User: The target is the bacterial protein archease.

Target sequence: MAGSFELIDHTGDVGLQVRADTLEELFETAARGLFSLMLEDPDTVRPIRRREVVVRAADLEELLVSWLSELNFLFSTEGVLFARFKVHGVETNGKAILKAQVAGEPYDPERHELRLEIKAVTFHKLFVGKTDDHWEARVIFDI

Starting minibinder sequence: RTVVRIRFQRDGSEVRVQIRLEIPDDDDDDVILYEIESLRFPATTSRERILARAAELLEEDYGLSDDEIEFIVDDLASASSR

In silico complex, binder last:
Amino acid sequence: MAGSFELIDHTGDVGLQVRADTLEELFETAARGLFSLMLEDPDTVRPIRRREVVVRAADLEELLVSWLSELNFLFSTEGVLFARFKVHGVETNGKAILKAQVAGEPYDPERHELRLEIKAVTFHKLFVGKTDDHWEARVIFDI
Amino acid sequence: RTVVRIRFQRDGSEVRVQIRLEIPDDDDDDVILYEIESLRFPATTSRERILARAAELLEEDYGLSDDEIEFIVDDLASASSR
């Protein structure tokens, strides 16, 4: 298993705690966590249309927010849900840069059951860091 | 004409700006490239100056001149609004 996440639900705070062996897996796992929050069953999404995503930011925390914000934007504005997340690389020399391919399909209310709507990915208690053995991240959403 | 979406999010004394481009693959309708640049400004920075910096970045890094760009501007909820 590439990584794991736990849901955060504390008195109006909804978010993810993410753990992974690599930085690429950390960002993939965060994306899986986002769609697990949004959907009752993320497995109902078919990965039939691909998108390439490149995100550039000043640091890893901004990179995480921008990554998840783009995926949430594609759902909230364009009605697209994703099921596959392949992060090809995360570069940290100078600016932080993520390059990924995501795959999914248009939202279909007869097939996809929504659990909750995310209004924004926030910087509240935002964290991305490495220990000796793994990467960890925390992100809180505004619902 | 290239549509560029600019999204603003206030975070305390700063404003965070996401500049996003959508670049379709000419040969494969299932493949779209999304380029996202994240920038940070003092909250006192005018929207006009932020848009000017975005236009400069688009020209320098993407080769897009002012007359090739159509901006769509959005405001996101502040991180501290709760």

Reply: Every structure and outcome here is a computational prediction, with no experiment to confirm it.

User: What does R20Q do in the first round?

Reply: R20Q is predicted to bind far more weakly than the starting design, which remains the incumbent. Arg20, on the binder's second strand, lies against target Glu70 and Phe73 and forms a salt bridge with Glu70. With glutamine, no reliable binding arrangement emerges, plausibly because the shorter, neutral side chain gives up that charge pairing.

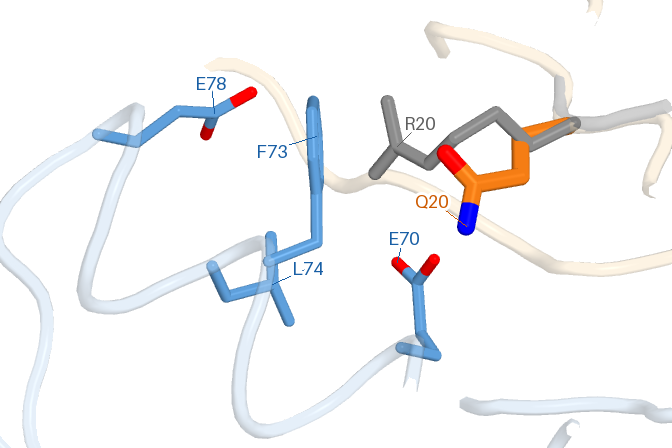
R20Q is overlaid on the starting pose, with the old side chain gray, the new one orange, and target Glu70, Phe73, Leu74 and Glu78 blue. Here and below, any dashes link polar atoms that lie close in one sampled model; a bond that most other predictions lack is treated as absent in the text.

User: How does D28R fare?

Reply: It ranks far lower and is dropped. The binder's loop residue Asp28 pairs with target Arg50, in a run of three arginines. Reversing its charge probably turns attraction into repulsion, and the variant cannot be placed on the target with confidence.

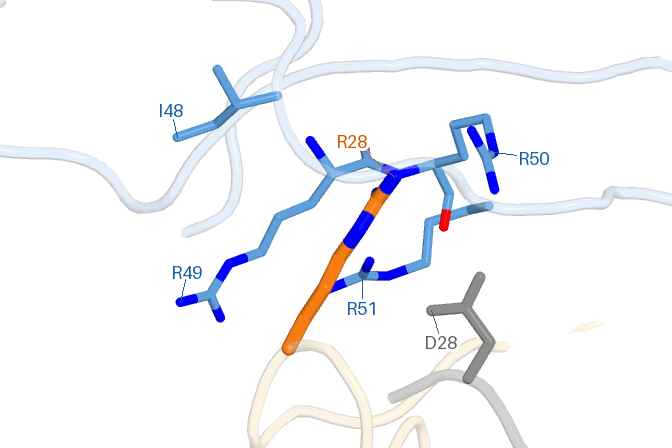
D28R is overlaid on the starting pose beside target Arg49, Arg50 and Arg51.

User: What about R16Y?

Reply: R16Y is predicted to bind more tightly and becomes the incumbent. On the binder's second strand, Arg16 rests against target Glu62 and Phe123, forming a salt bridge with the former. Tyrosine keeps both packing contacts without the bridge, while binder Gln18 loses a hydrogen bond to the backbone of target Ser66. An aromatic ring beside Phe123 may be worth more than those polar contacts.

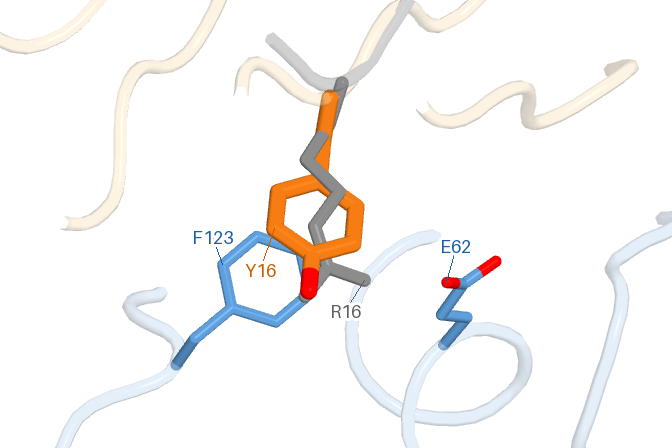
R16Y is shown with target Glu62 and Phe123.

User: What happens with Y34H/R40N/Y62Q/L76D?

Reply: This set underperforms badly in silico and is discarded. In the incumbent, binder Tyr34 hydrogen-bonds to target Arg51 and Glu78 and leans on Leu74. Binder Arg40 pairs with target Glu62, binder Tyr62 hydrogen-bonds to target Arg56, and binder Leu76 grazes target Lys119. The variant has no dependable pose, and the blame cannot be divided among its substitutions.

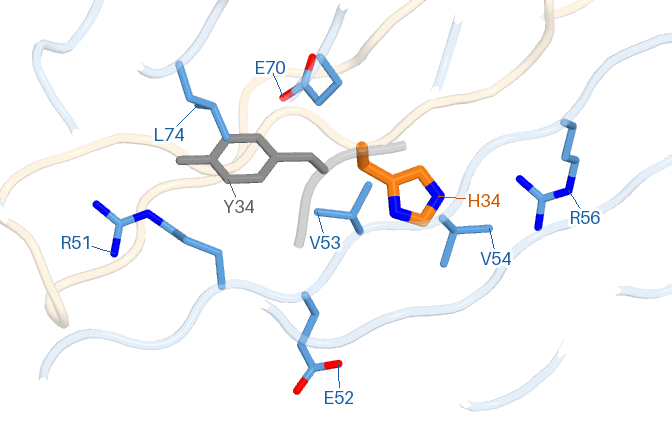
Y34H is overlaid on the incumbent's pose near target Arg51, Val53, Glu70 and Leu74.

User: And I36Y/Y62W?

Reply: The pair is computed to be strongly unfavorable, so the incumbent stays. Ile36, on the binder's third strand, makes backbone hydrogen bonds with target Val54 and Arg56. Tyrosine reaches target Ser66 and Ser69 and hydrogen-bonds to Glu70, but the Val54 bond disappears and the binder shifts. In the binder's helix, Trp62 loses the hydrogen bond to target Arg56. Extra bulk at position 36 may disturb the strand pairing, though neither substitution is tested alone.

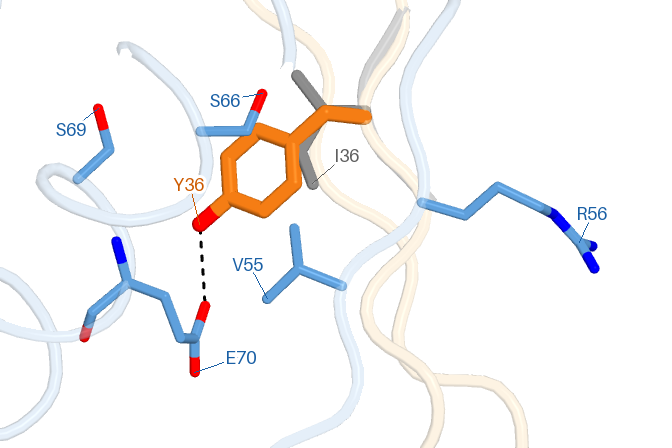
I36Y is shown with target Val55, Arg56, Ser66, Ser69 and Glu70, with the old binder overlaid on the new pose.

User: What comes of Q9R/Q18G/E22D/Y34D?

Reply: Predicted binding is much weaker, and the set is dropped. Binder Gln9 normally hydrogen-bonds to the backbone of target Val121 and contacts Phe123, while binder Gln18 and Glu22 lie near target Ser66 and Glu78, respectively. Aspartate in place of binder Tyr34 would bring negative charge near target Glu70, and glycine could loosen the second strand. Without a trustworthy pose, both explanations are guesses.

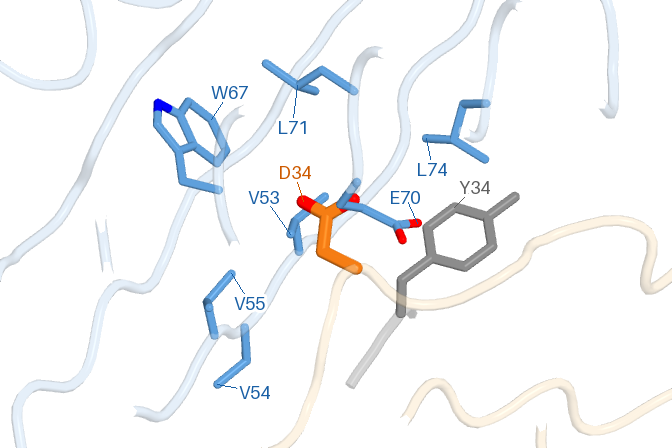
Y34D is overlaid on the incumbent's pose near target Val53, Val55, Glu70 and Leu74.

User: How does R5H compare?

Reply: It ranks about level with the incumbent and is not adopted. Arginine and histidine both lie against target Phe73 from the binder's first strand, suggesting that either flat group can cover the ring.

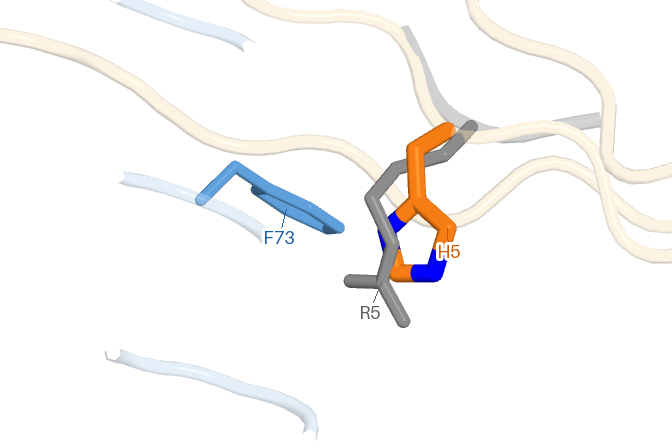
R5H is shown beside target Phe73.

User: What does the round with R7A/D11E/L33F/E37D give?

Reply: It ranks far below the incumbent and is set aside. Binder Arg7, Asp11 and Leu33 normally contact target Phe73, Phe123 and Glu52, respectively, and binder Glu37 forms salt bridges with target Arg56 and Lys95. Shortening binder positions 7 and 37 could put their partners out of reach, but the variant's placement is too uncertain to tell.

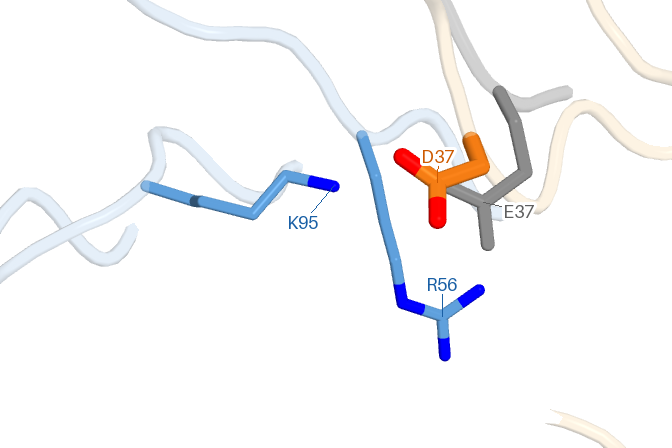
E37D is overlaid on the incumbent's pose beside target Arg56 and Lys95.

User: What about R20N?

Reply: R20N is computed to be highly unfavorable and is not kept. In this incumbent, binder Arg20 bridges to both target Glu70 and Glu78 while covering Phe73. Asparagine, like glutamine earlier, yields no convincing complex, again pointing to a need for length and positive charge.

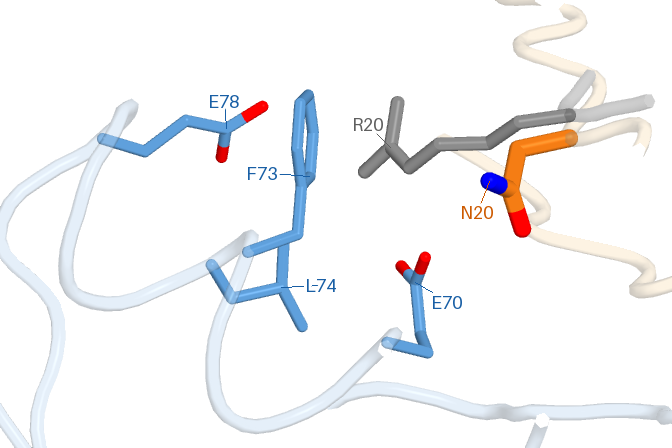
R20N is overlaid on the incumbent's pose near target Glu70, Phe73, Leu74 and Glu78.

User: And I36V?

Reply: Predicted binding is essentially unchanged, so the binder keeps Ile36. Valine preserves the backbone bonds to target Val54 and Arg56 and the packing against Val55 and Glu70. Both side chains are beta-branched and suit a strand, and isoleucine's extra carbon appears to add little.

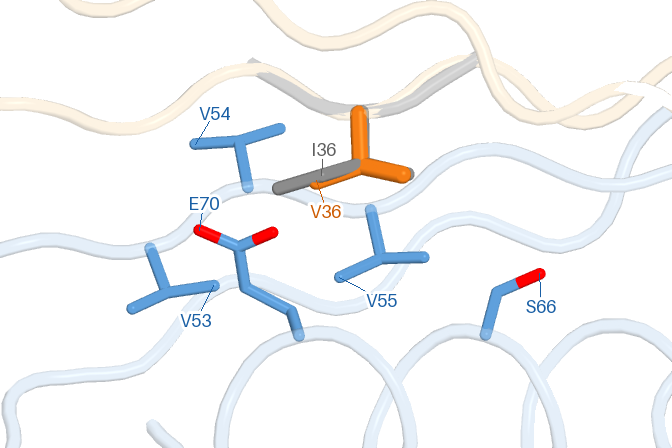
I36V is shown with target Val53, Val54, Val55, Ser66 and Glu70.

User: What does Y34S/S38M do?

Reply: It outperforms the incumbent in silico, and both third-strand substitutions carry forward. Binder Ser34 gives up tyrosine's contacts with target Leu74 and Glu78 but keeps the backbone pairing and the hydrogen bond to Arg51, adding a bond to Glu70 and contact with Val53. At binder position 38, serine touches target Ala57 and hydrogen-bonds to Ser66, whereas methionine extends across Glu62, Ser66 and Phe123, plausibly filling spare room.

Nearby, binder Glu22 gains a salt bridge with target Arg51, which also comes close to binder Arg20, and binder Glu37 loses its bridge to target Arg56. Either substitution, or both, could account for the gain.

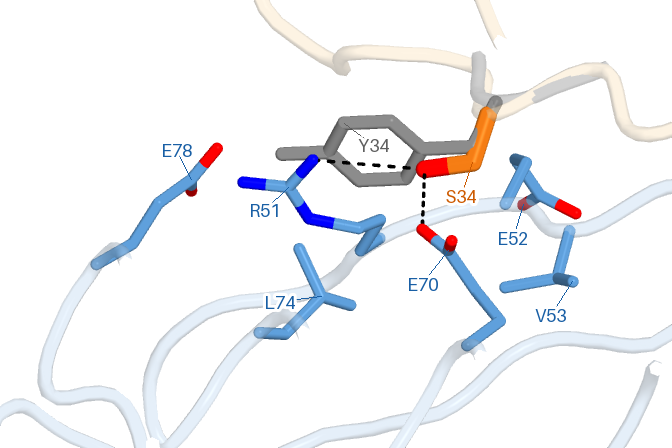
Y34S is shown with target Arg51, Val53, Glu70, Leu74 and Glu78.

User: How does R7Y/D25N/E37S/S78D fare?

Reply: This variant is predicted to bind more weakly and is dropped. Binder Tyr7 still covers target Phe73, and the binder's loop positions 25 and 78 have at most glancing contacts before or after. Binder Ser37 loses the salt bridge with target Lys95 and most contact with Arg56, while binder Arg20 stops packing against target Glu70. Those losses are plausible causes, though none is isolated.

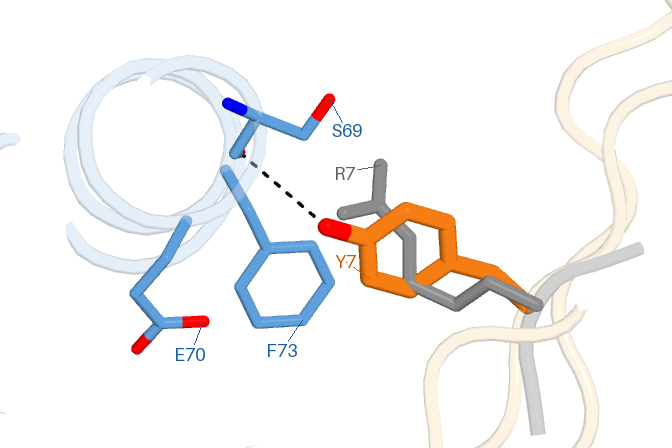
R7Y is shown with target Ser69, Glu70 and Phe73.

User: What about V31I/E37I/Y62F/A77V?

Reply: The set is computed to be roughly neutral, leaving the incumbent in place. Binder Ile37 loses the bridge to target Lys95 but still rests on Arg56. Binder Ile31 makes lighter contact than valine, Phe62 gives up a faint touch on target Arg56, and binder Val77 only brushes target Ala120 and Asp142. The Lys95 bridge thus seems dispensable, unless the other substitutions compensate.

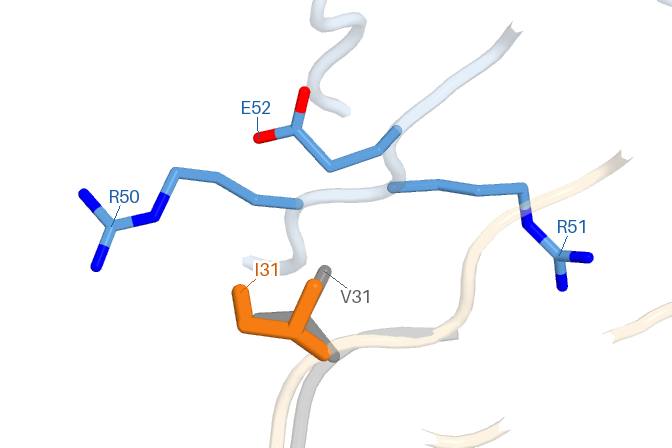
V31I is shown with target Arg50, Arg51 and Glu52.

User: What does R20Q do on the present incumbent?

Reply: It ranks lower, so the binder retains Arg20. Glutamine hydrogen-bonds to target Glu70 and lies against it, but the salt bridge and the Phe73 contact are gone. Binder Ser34 also loses its bond to target Glu70, and binder Leu33 comes away from target Val53 and Val54. A neutral hydrogen bond apparently replaces only part of what arginine supplies.

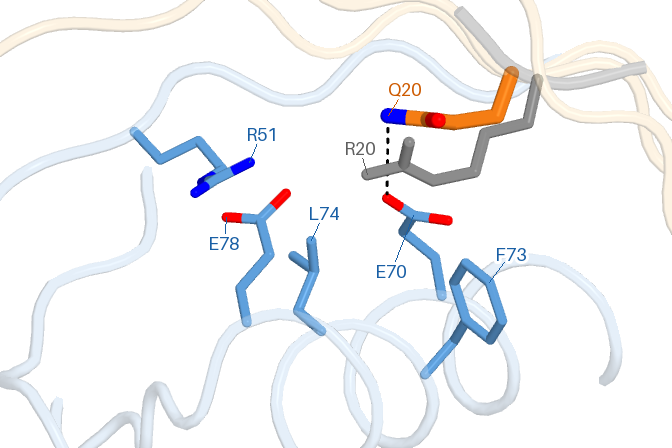
R20Q is shown with target Arg51, Glu70, Phe73 and Glu78.

User: And S78T?

Reply: S78T performs about the same in silico and is not adopted. This binder loop residue trades a marginal contact with target Thr122 for an equally marginal one with Asp142.

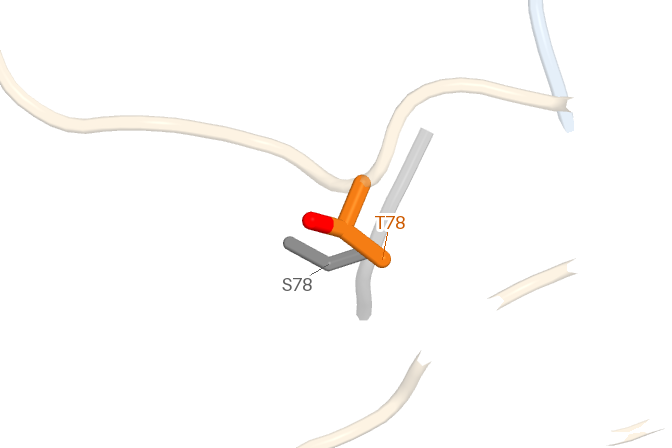
S78T is shown with no target residue near enough to draw.

User: What happens with R5H/E22P?

Reply: The pair is predicted to bind far more weakly and is rejected. Binder His5 keeps the contact with target Phe73, but binder Pro22 loses glutamate's salt bridge to target Arg51. Binder Ser34 also leaves target Val53, and binder Met38 moves from target Glu62 and Phe123 to Ala57. Since R5H alone is neutral on an earlier incumbent, proline is the likelier cause: it lacks a backbone amide hydrogen and may distort the second strand.

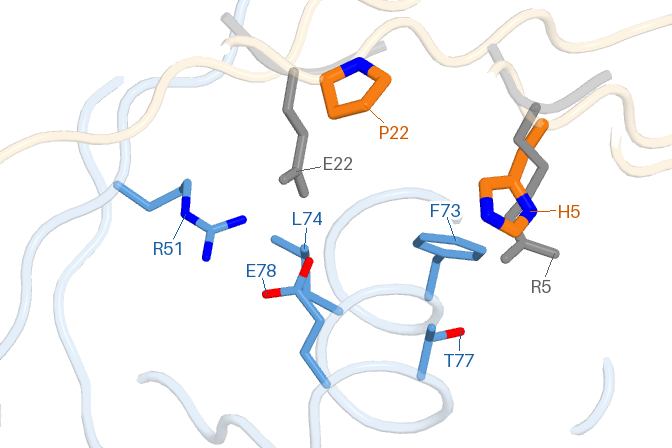
R5H/E22P is shown with target Arg51, Phe73, Leu74, Thr77 and Glu78.

User: How does Q18M/D61R/A77I/S78T compare?

Reply: It ranks higher and becomes the incumbent. Binder Met18 exchanges glutamine's hydrogen bonds to target Ser66 for packing against Ser69. In the binder's helix, Arg61 reaches target Arg56 despite their like charges, where aspartate has no lasting contact. Binder Ile77 still only skims target Asp142, but binder Thr78 now rests against it.

The backbone of binder Ala79 also hydrogen-bonds to target Asp142, and binder Leu76 settles on target Ala120, while binder Arg7 leaves target Phe73. Broader packing may explain the gain. S78T alone is neutral, so the benefit probably involves the other substitutions.

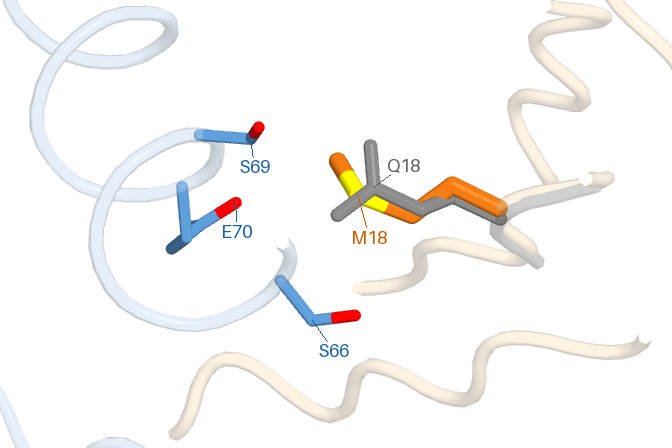
Q18M is shown with target Ser66, Ser69 and Glu70.

User: What about R20Q/V31I?

Reply: This pair underperforms in silico, and the incumbent stands. Binder position 31 hardly reaches target Glu52 with either residue. Binder Gln20 hydrogen-bonds to target Glu70 but forfeits the Phe73 contact and the bridges to Glu70 and Glu78. Binder Arg7 steps in at target Glu70 and Phe73, apparently without making up the difference. The earlier rounds make R20Q the probable cause.

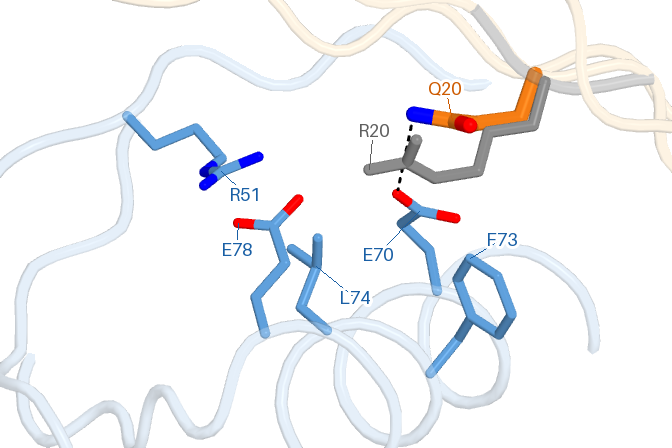
R20Q is shown among target Arg51, Glu70, Phe73, Leu74 and Glu78.

User: What does Q9Y/E35D/I36N/L76F give?

Reply: It is computed to be unfavorable and is not kept. Binder Tyr9 still contacts target Phe123 but loses the hydrogen bond to the Val121 backbone. Binder Asp35 keeps its bridge to target Arg56 without packing against Val54, and binder Phe76 loses target Ala120. Binder Asn36 preserves the strand pairing but puts a polar group against target Val55. Several small losses may add up here.

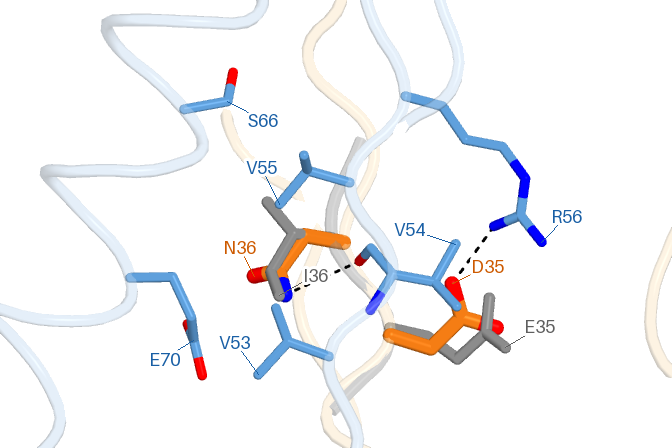
I36N/E35D is shown with target Val54, Val55, Arg56 and Glu70.

User: Which design is best overall?

Reply: The incumbent carrying R16Y/Q18M/Y34S/S38M/D61R/A77I/S78T is predicted to bind far more tightly than the starting design, and its interface is modelled with confidence.

Its sequence is: RTVVRIRFQRDGSEVYVMIRLEIPDDDDDDVILSEIEMLRFPATTSRERILARAAELLEERYGLSDDEIEFIVDDLITASSR

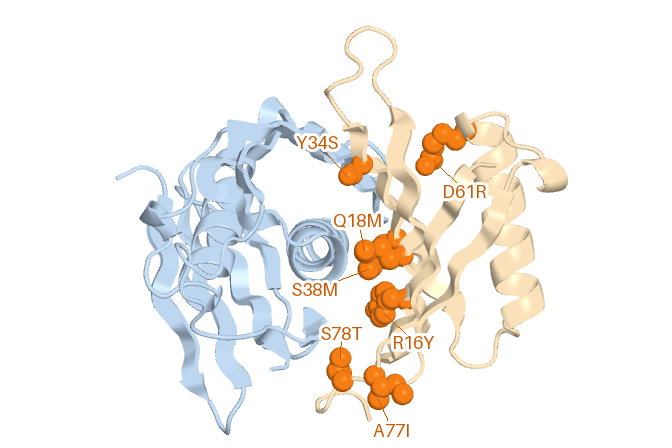
The final complex is shown with the target pale blue, the binder pale orange, and side chains that differ from the start as orange spheres.

User: What does this target want from a binder?

Reply: The predictions favor a binder strand, positions 32 to 38, whose backbone pairs with target Glu52, Val54 and Arg56, with a compact isoleucine or valine at binder position 36. The clearest side-chain preference is for binder Arg20, which meets target Glu70, Phe73 and Glu78.

Around target Phe123, they favor tyrosine over arginine at binder position 16, alongside binder Gln9 and its bond to the target backbone. Binder Ser34 and Met38 are favored as a pair, and Met18, Arg61, Ile77 and Thr78 as a group, suggesting that added packing can outweigh lost polar contacts.

They argue against a neutral amide at binder position 20 and a positive charge at position 28, beside the target's arginines. Less certainly, because these come only in combinations, they disfavor proline at binder position 22, aspartate at 34, and bulky or polar residues at 36.